The target is a bacterial DUF1858 domain-containing protein, or possibly one domain of it.

Target sequence: MRERITLDINLKELLEKYPETKEILWDYGLGKLEEEDLLDIVADKLTLKGFFRLMELDEEDQGKLWMEIQNLIRELEDSSWKEKN

Starting nanobody, numbered sequentially along its chain: QVQLQESGGGLVQAGGSLRLSCAASGHTKLIYAIGWFRQAPGKEREFVGAIIWLFGKTSYADSVKDRFTISRDNAKNTVYLEMNNLKPEDTAVYYCAAINILSVINGPPLDYPYWGQGTQVTVSS

The predicted pose of the binder on its target:
């Protein structure tokens, strides 16, 4: 079972643990950060909460993005619920 | 360090138009947003509008919505404030200000730490 995440997770760590979240984050602005070569500049300090601020997501979009991420993680946990070793 | 320089202010009759420029220099890659602010004598500085550098997304104060337009020229690191249908109450010193990307990700409150010197706009009736 993968670890549960919070909004304080570092975005680089999130992508390492759940690479599948990249496509979700891409549509919300991650692609633009990579395109402009900004991701490396912010990588050490960029949390999911910081990403919400950077993209100026309103409360509705924040909730939608958060739910999309949680749903994906849940699907991944369902497909790999057996012990991982 | 970001440096900002406004230009284009002046005297204009009510109903007229002006276009202000905000030229950015220095560490411009770190700019997250450029905001326009104005301050009339004896009043507090007020937000006019902003553009998010990364996305080109704009926002405006209700008092200027539909009359003012913000745009940018990426090649020149310059943001414009196009002001139409000017009214005497638009008379103020107009400032552009910048916020860097690192300040945004660190959380609220969000301040604009980099300011230009301002340009006077005077709208006569």
């Amino acid at each position: 079972m993968r670890e549960r995440i919070t909004l304080d997770i570092n975005l680089k760590e999130l992508l390492e643990k759940y690479p599948e979240t990249k496509e979700i984050l891409w549509d919300y602005g991650l692609g633009k950060l990579e395109e402009e070569d900004l991701l490396d500049i912010v990588a050490d300090k960029l949390t999911l909460k910081g990403f919400f601020r950077l993209m100026e997501l309103d409360e509705e979009d924040q909730g939608k993005l958060w739910m999309e991420i949680q749903n994906l993680i849940r699907e991944l946990e369902d497909s790999s619920w057996k012990e991982k070793n | 360090q970001v440096q900002l320089q406004e230009s284009g202010g002046g005297l204009v009759q009510a109903g007229g138009s002006l276009r202000l420029s905000c030229a950015a220099s220095g560490h411009t890659k770190l700019i997250y947003a450029i905001g326009w602010f104005r301050q009339a004598p004896g009043k507090e500085r007020e937000f006019v509008g902003a553009i998010i550098w990364l996305f080109g997304k704009t926002s405006y104060a209700d008092s200027v919505k539909d009359r003012f337009t913000i745009s940018r020229d990426n090649a020149k690191n310059t943001v414009y404030l196009e002001m139409n249908n000017l009214k005497p109450e638009d008379t103020a010193v107009y400032y552009c200000a910048a916020i860097n990307i690192l300040s945004v990700i660190n959380g609220p409150p969000l301040d604009y730490p980099y300011w230009g010197q301002g340009t006077q706009v005077t709208v006569s009736s």

All structures and binding effects here are model predictions, so experiments might show something different.

What happens with tyrosine in place of the binder's Phe55 and valine in place of its Ile105? Phe55, in CDR2, rests against target Lys32 and Met55. Ile105, in CDR3, contacts target Val42, Lys45, Leu46 and Leu54, and forms a backbone hydrogen bond with Arg53.

Result: Predicted binding is reduced, and the starting nanobody remains the working design. The tyrosine hydrogen-bonds to the backbone of target Met55 but leaves Lys32, while the shorter valine no longer reaches target Leu54. Lost packing may outweigh the new bond, though either replacement could be responsible.

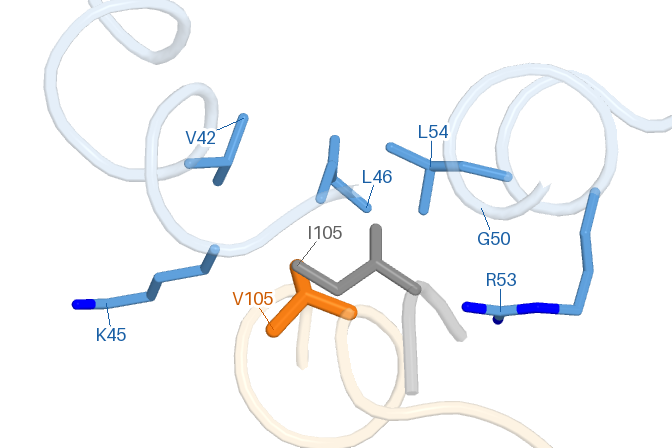
Valine in place of Ile105 near target Val42, Lys45, Leu46, Arg53 and Leu54, with the old side chain gray, the new one orange and target residues blue. Each close-up shows one of several predicted models, with close polar atoms joined by dashes; only those that persist from model to model count as bonds in the text.

How does leucine do in place of the binder's Ile101? This CDR3 residue lies against target Leu38, Val42 and Leu54, a hydrophobic patch on the helices.

Result: Predicted affinity is lower, so the isoleucine stays. Leucine touches the same residues, but binder Val104 loses target Arg53 and Leu54, and binder Lys29 loses Ile41. Moving the side chain's branch point probably shifts how the surrounding loops sit.

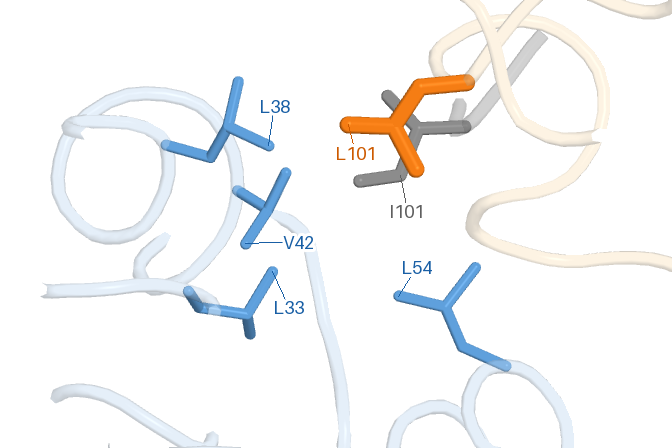
Leucine in place of Ile101, with target Leu33, Leu38, Val42 and Leu54.

What about asparagine in place of both Leu54 and Val104 of the binder? Leu54, in CDR2, touches target Lys32 and Glu36, and Val104, in CDR3, touches target Arg53 and Leu54.

Result: This design is much less likely to bind, by the model, and is dropped. It cannot be placed on the target with confidence, so its contacts are unknown. Polar amides are plausibly poor substitutes for greasy side chains here, but their separate effects cannot be told apart.

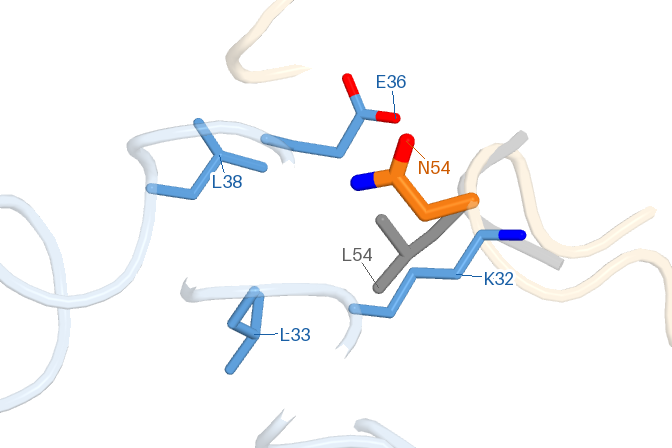
Asparagine in place of binder Leu54, with target Lys32, Leu33, Glu36 and Leu38.

What follows from isoleucine in place of the binder's Leu30 and lysine in place of its Leu102? Leu30, in CDR1, leans on target Ile41, while Leu102, in CDR3, only grazes Ile41 and Val42.

Result: The pair is predicted to destabilize the complex and is not kept. The lysine settles against target Ile41, but the isoleucine has no lasting contact and binder Lys29 also loses Ile41. A charge beside this hydrophobic surface may be costly, although neither replacement is tested alone.

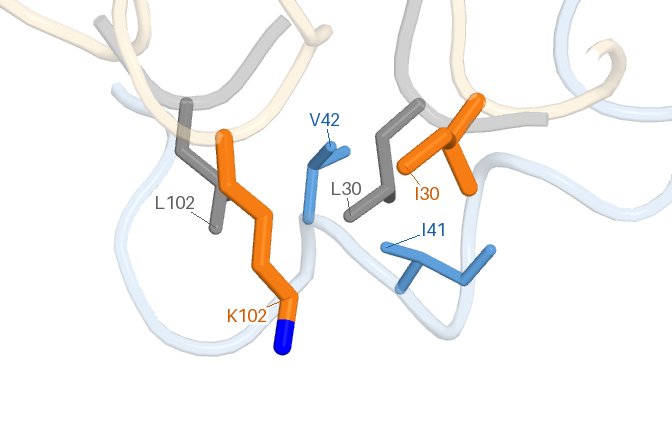
Lysine in place of Leu102 and isoleucine in place of Leu30, with target Ile41 and Val42.

What does leucine do in place of the binder's Phe55? The phenylalanine ring lies against target Lys32 and Met55.

Result: Predicted binding is improved, and this becomes the working design. Leucine keeps target Met55 and exchanges Lys32 for Glu56. A smaller, nonaromatic side chain may fit better where this target helix gives way to a loop.

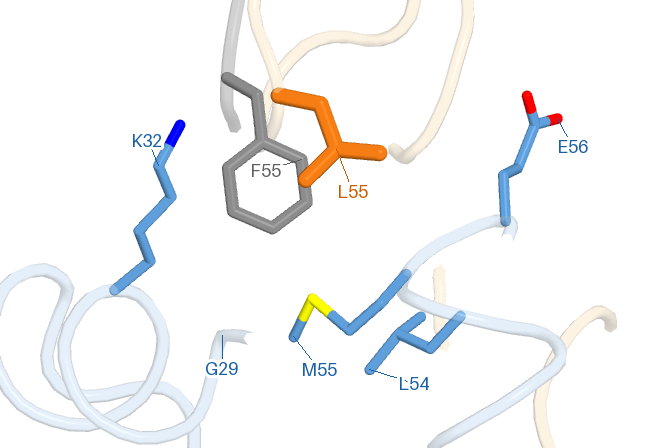
Leucine in place of Phe55, with target Lys32, Leu54, Met55 and Glu56.

How does the model respond to leucine in place of the binder's Gly107? This CDR3 glycine makes only glancing contact with target Arg53.

Result: The replacement is predicted to be harmful, so glycine is retained. Leucine does lie against target Arg53, but binder Ile105 loses its backbone hydrogen bond to that residue and its contact with target Leu54. Binder Lys29 also slips off Ile41. Glycine may permit a loop shape that seats Ile105.

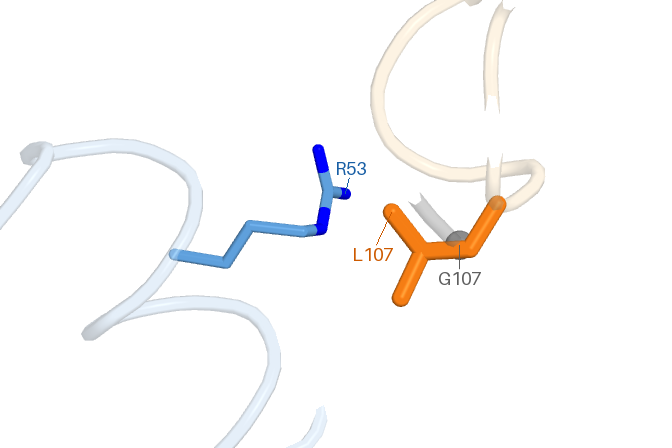
Leucine in place of Gly107, with target Arg53.

What if serine stands in place of the binder's Lys29? In the working design, this CDR1 lysine hydrogen-bonds to the backbone of target Glu36 and runs along Asp37, Leu38 and Ile41.

Result: Predicted affinity is lower, and the lysine stays. Serine only brushes target Leu38. It is probably too short to cover this stretch of the surface.

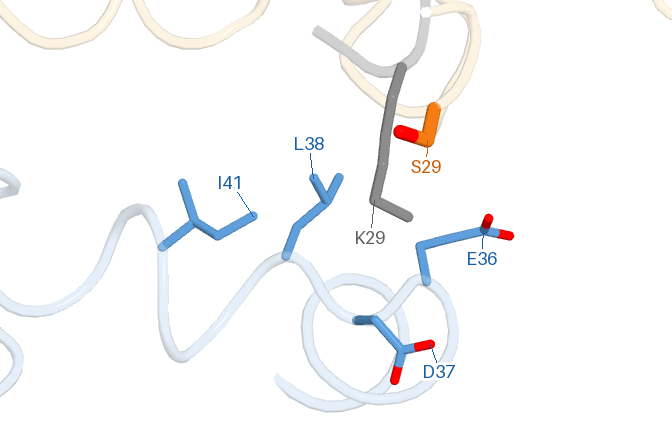
Serine in place of Lys29, with target Glu36, Asp37, Leu38 and Ile41.

What comes of tryptophan in place of the binder's Asn106 and tyrosine in place of its Gly107? Both CDR3 residues lightly touch target Arg53, and Asn106 also grazes Lys45.

Result: Predicted binding is sharply reduced, and the design is set aside. The tryptophan hardly meets Arg53, and the tyrosine finds no stable partner. As with leucine at 107, binder Ile105 loses target Leu54 and binder Lys29 loses Ile41. Removing the glycine may again distort the loop, and the tryptophan's bulk could add to the cost.

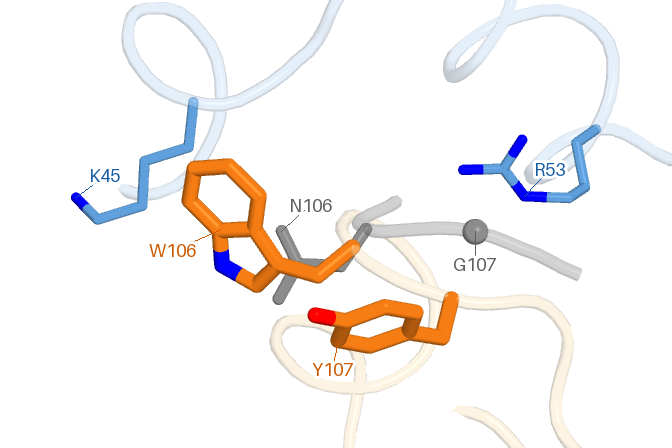
Tryptophan in place of Asn106 and tyrosine in place of Gly107, with target Lys45 and Arg53.

What is the effect of phenylalanine in place of the binder's Trp53? This CDR2 tryptophan has no consistent contact with the target.

Result: The replacement is predicted to stabilize the complex and joins Leu55 in the working design. Phenylalanine makes no lasting contact either, and binder Val104 loses a backbone hydrogen bond to target Arg53. The contacts do not explain the gain, which might arise from packing within the nanobody.

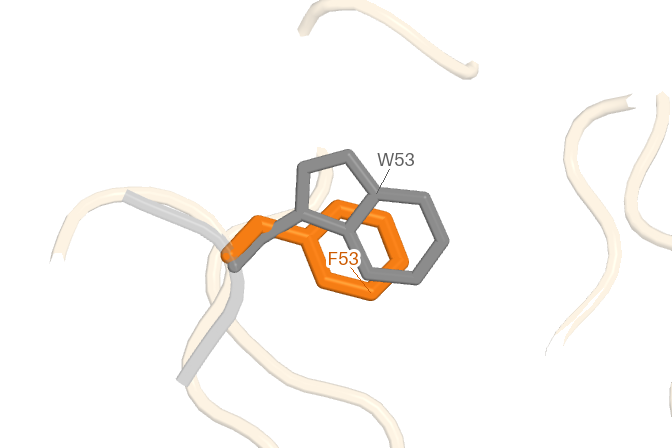
Phenylalanine in place of Trp53, with no target residue close enough to draw.

How does the binder fare with glutamine in place of Asn106 and asparagine in place of Asp111? Both are in CDR3, where Asn106 skims target Lys45 and Arg53 and Asp111 has no regular partner on the target.

Result: Predicted affinity is higher, and both replacements enter the working design. Glutamine only grazes Arg53 and the new asparagine stays out of contact, but binder Pro108 now rests on target Arg53. The loop may have settled differently. Removing a negative charge could also suit this acidic target, though neither replacement can take the credit alone.

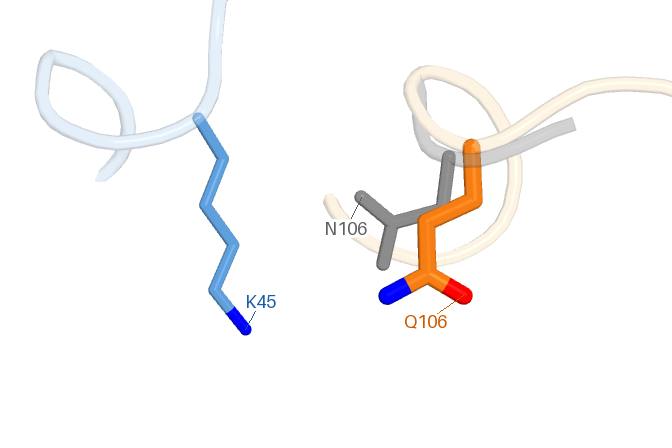
Glutamine in place of Asn106, with target Lys45.

What about asparagine in place of the binder's Gly56 and aspartate in place of its Ser103? Neither the CDR2 glycine nor the CDR3 serine steadily touches the target.

Result: Predicted binding is essentially unchanged, and the working design stays as it is. The new side chains also make no lasting contact, which probably explains why they are tolerated.

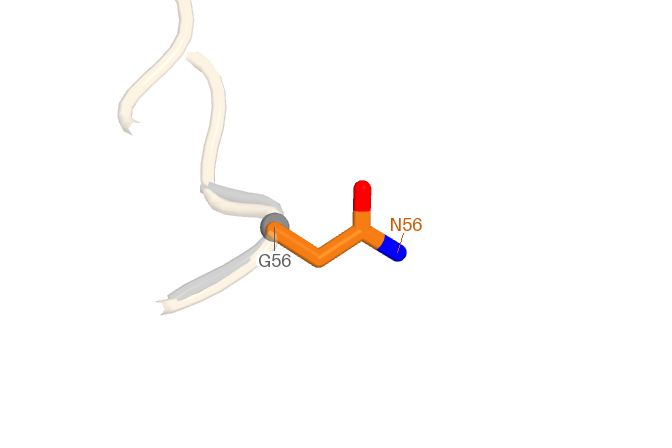
Asparagine in place of Gly56, with no target residue near enough to show.

What happens when threonine goes in place of the binder's Leu30? The leucine's partner is target Ile41.

Result: The replacement is predicted to be harmless, but it brings no clear gain and is not adopted. Threonine keeps the contact with Ile41, perhaps through its methyl group. Since it branches like isoleucine, branching alone is unlikely to explain the earlier loss with Ile30 and Lys102.

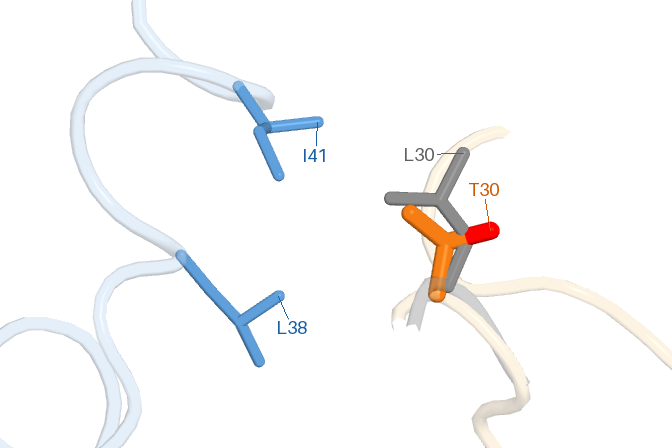
Threonine in place of Leu30, with target Leu38 and Ile41.

How does alanine do in place of the binder's Leu54? In the working design, this leucine sits against target Lys32 and Leu33.

Result: By the model, this design is less likely to bind, so leucine remains. Alanine makes only faint contact with target Lys32, Leu33 and Leu38. Together with the earlier asparagine design, this suggests that the site needs a sizeable hydrophobic side chain.

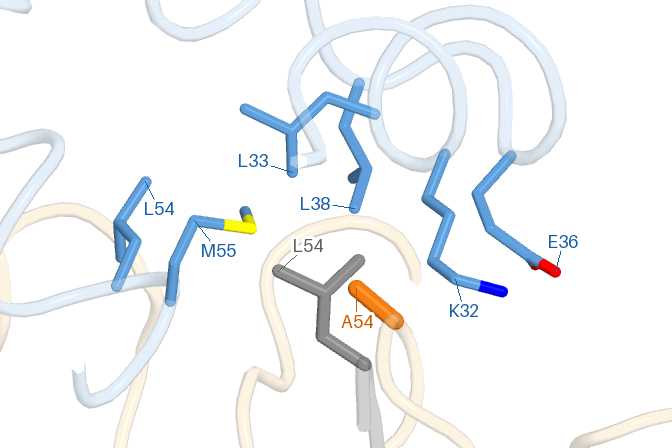
Alanine in place of binder Leu54, with target Lys32, Leu33, Glu36, Leu38, Leu54 and Met55.

What does threonine do in place of the binder's Asn100? This CDR3 residue has no persistent contact with the target.

Result: Predicted affinity is about the same, and the replacement is not carried forward. Threonine stays out of contact too. Binder Ile101 gains target Leu38 while binder Leu30 loses Ile41, and these shifts may offset each other.

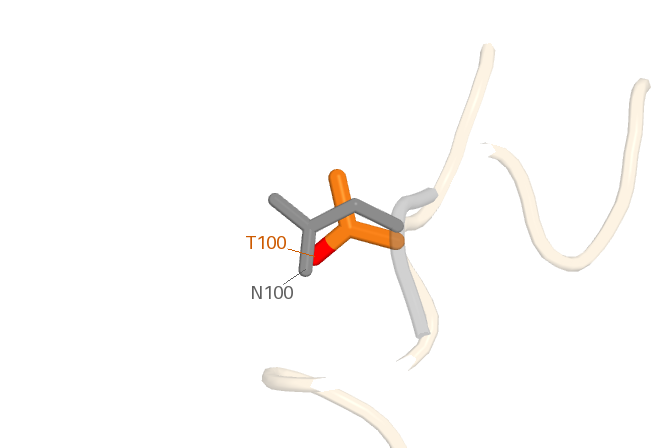
Threonine in place of Asn100, with no target residue within drawing range.

What follows from serine in place of the binder's Ala33 and asparagine in place of its Gly56? These residues, in CDR1 and CDR2, do not reliably reach the target.

Result: The pair is predicted to leave the complex about as stable as before, and is not kept. Neither new residue engages the target, though binder Leu55 picks up target Lys32. Position 56 again appears to tolerate asparagine.

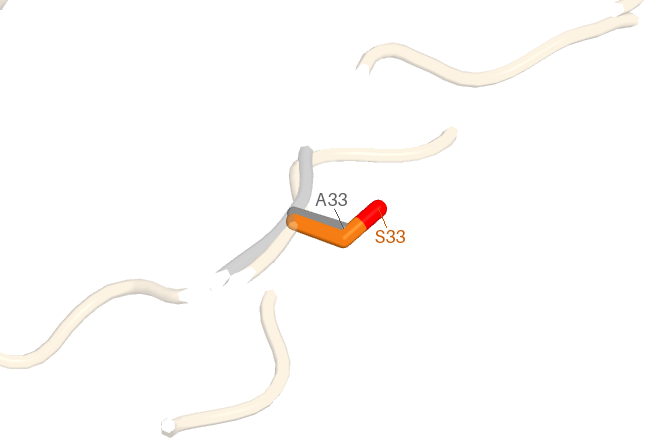
Serine in place of Ala33, with no target residue close enough to appear.

What if glutamine stands in place of the binder's Lys29? The lysine bonds to the backbone of target Glu36 and lies along Asp37, Leu38 and Ile41.

Result: Predicted binding is about level, and the working design keeps its lysine. Glutamine only brushes target Leu38 and Ile41, and binder Pro108 loses Arg53. The contacts do not explain why glutamine does better than serine. Its length may help, and neither the charge nor the hydrogen bond appears essential.

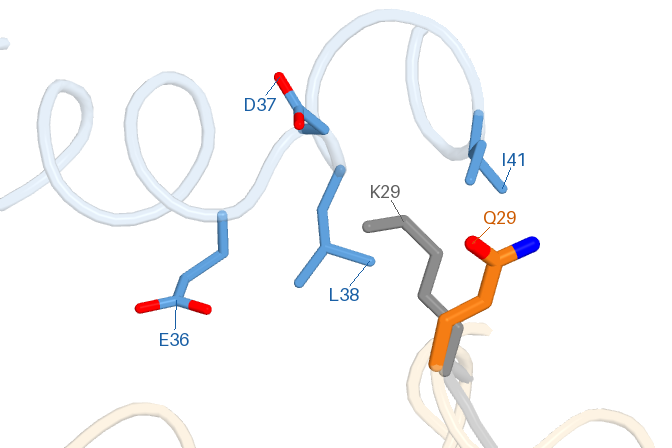
Glutamine in place of Lys29, with target Glu36, Asp37, Leu38 and Ile41.

Which design is best overall? It has phenylalanine in place of Trp53, leucine in place of Phe55, glutamine in place of Asn106 and asparagine in place of Asp111. Its predicted binding is greatly improved over the start, and its interface is modelled with confidence.

Final sequence: QVQLQESGGGLVQAGGSLRLSCAASGHTKLIYAIGWFRQAPGKEREFVGAIIFLLGKTSYADSVKDRFTISRDNAKNTVYLEMNNLKPEDTAVYYCAAINILSVIQGPPLNYPYWGQGTQVTVSS

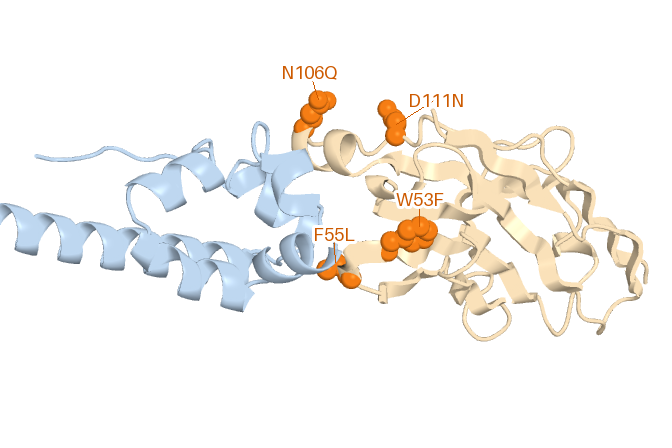
The whole final complex, with the target pale blue, the binder pale orange and side chains that differ from the start as orange spheres.

What does this target want from a binder? The predictions favor closely fitted aliphatic side chains from CDR3 over target Val42, Leu46 and Leu54, supplied by binder Ile101, Leu102, Val104 and Ile105. Shape matters, since even leucine at 101 lowers predicted affinity. Target Arg53 is held by Val104, Pro108 and a backbone hydrogen bond with Ile105, and glycine is preferred at binder position 107.

In CDR2, the predictions favor leucine at 54, against target Lys32 and Leu33, and leucine at 55, against target Met55 and Glu56. Binder Ile52 also touches Glu56, and binder Lys57 forms a salt bridge with it, though neither is varied. In CDR1, the untested Tyr32 hydrogen-bonds to the backbone of target Arg53 and Leu54. A long polar side chain suits binder position 29, and leucine or threonine at 30 meets target Ile41. Phe53 and the Gln106 and Asn111 pair are favored despite having little or no contact with the target.

The predictions argue against a very short side chain at binder position 29 or 54, bulk at 107, and asparagine at both 54 and 104. They also caution against adding a contact, even a hydrogen bond, at the expense of existing hydrophobic packing.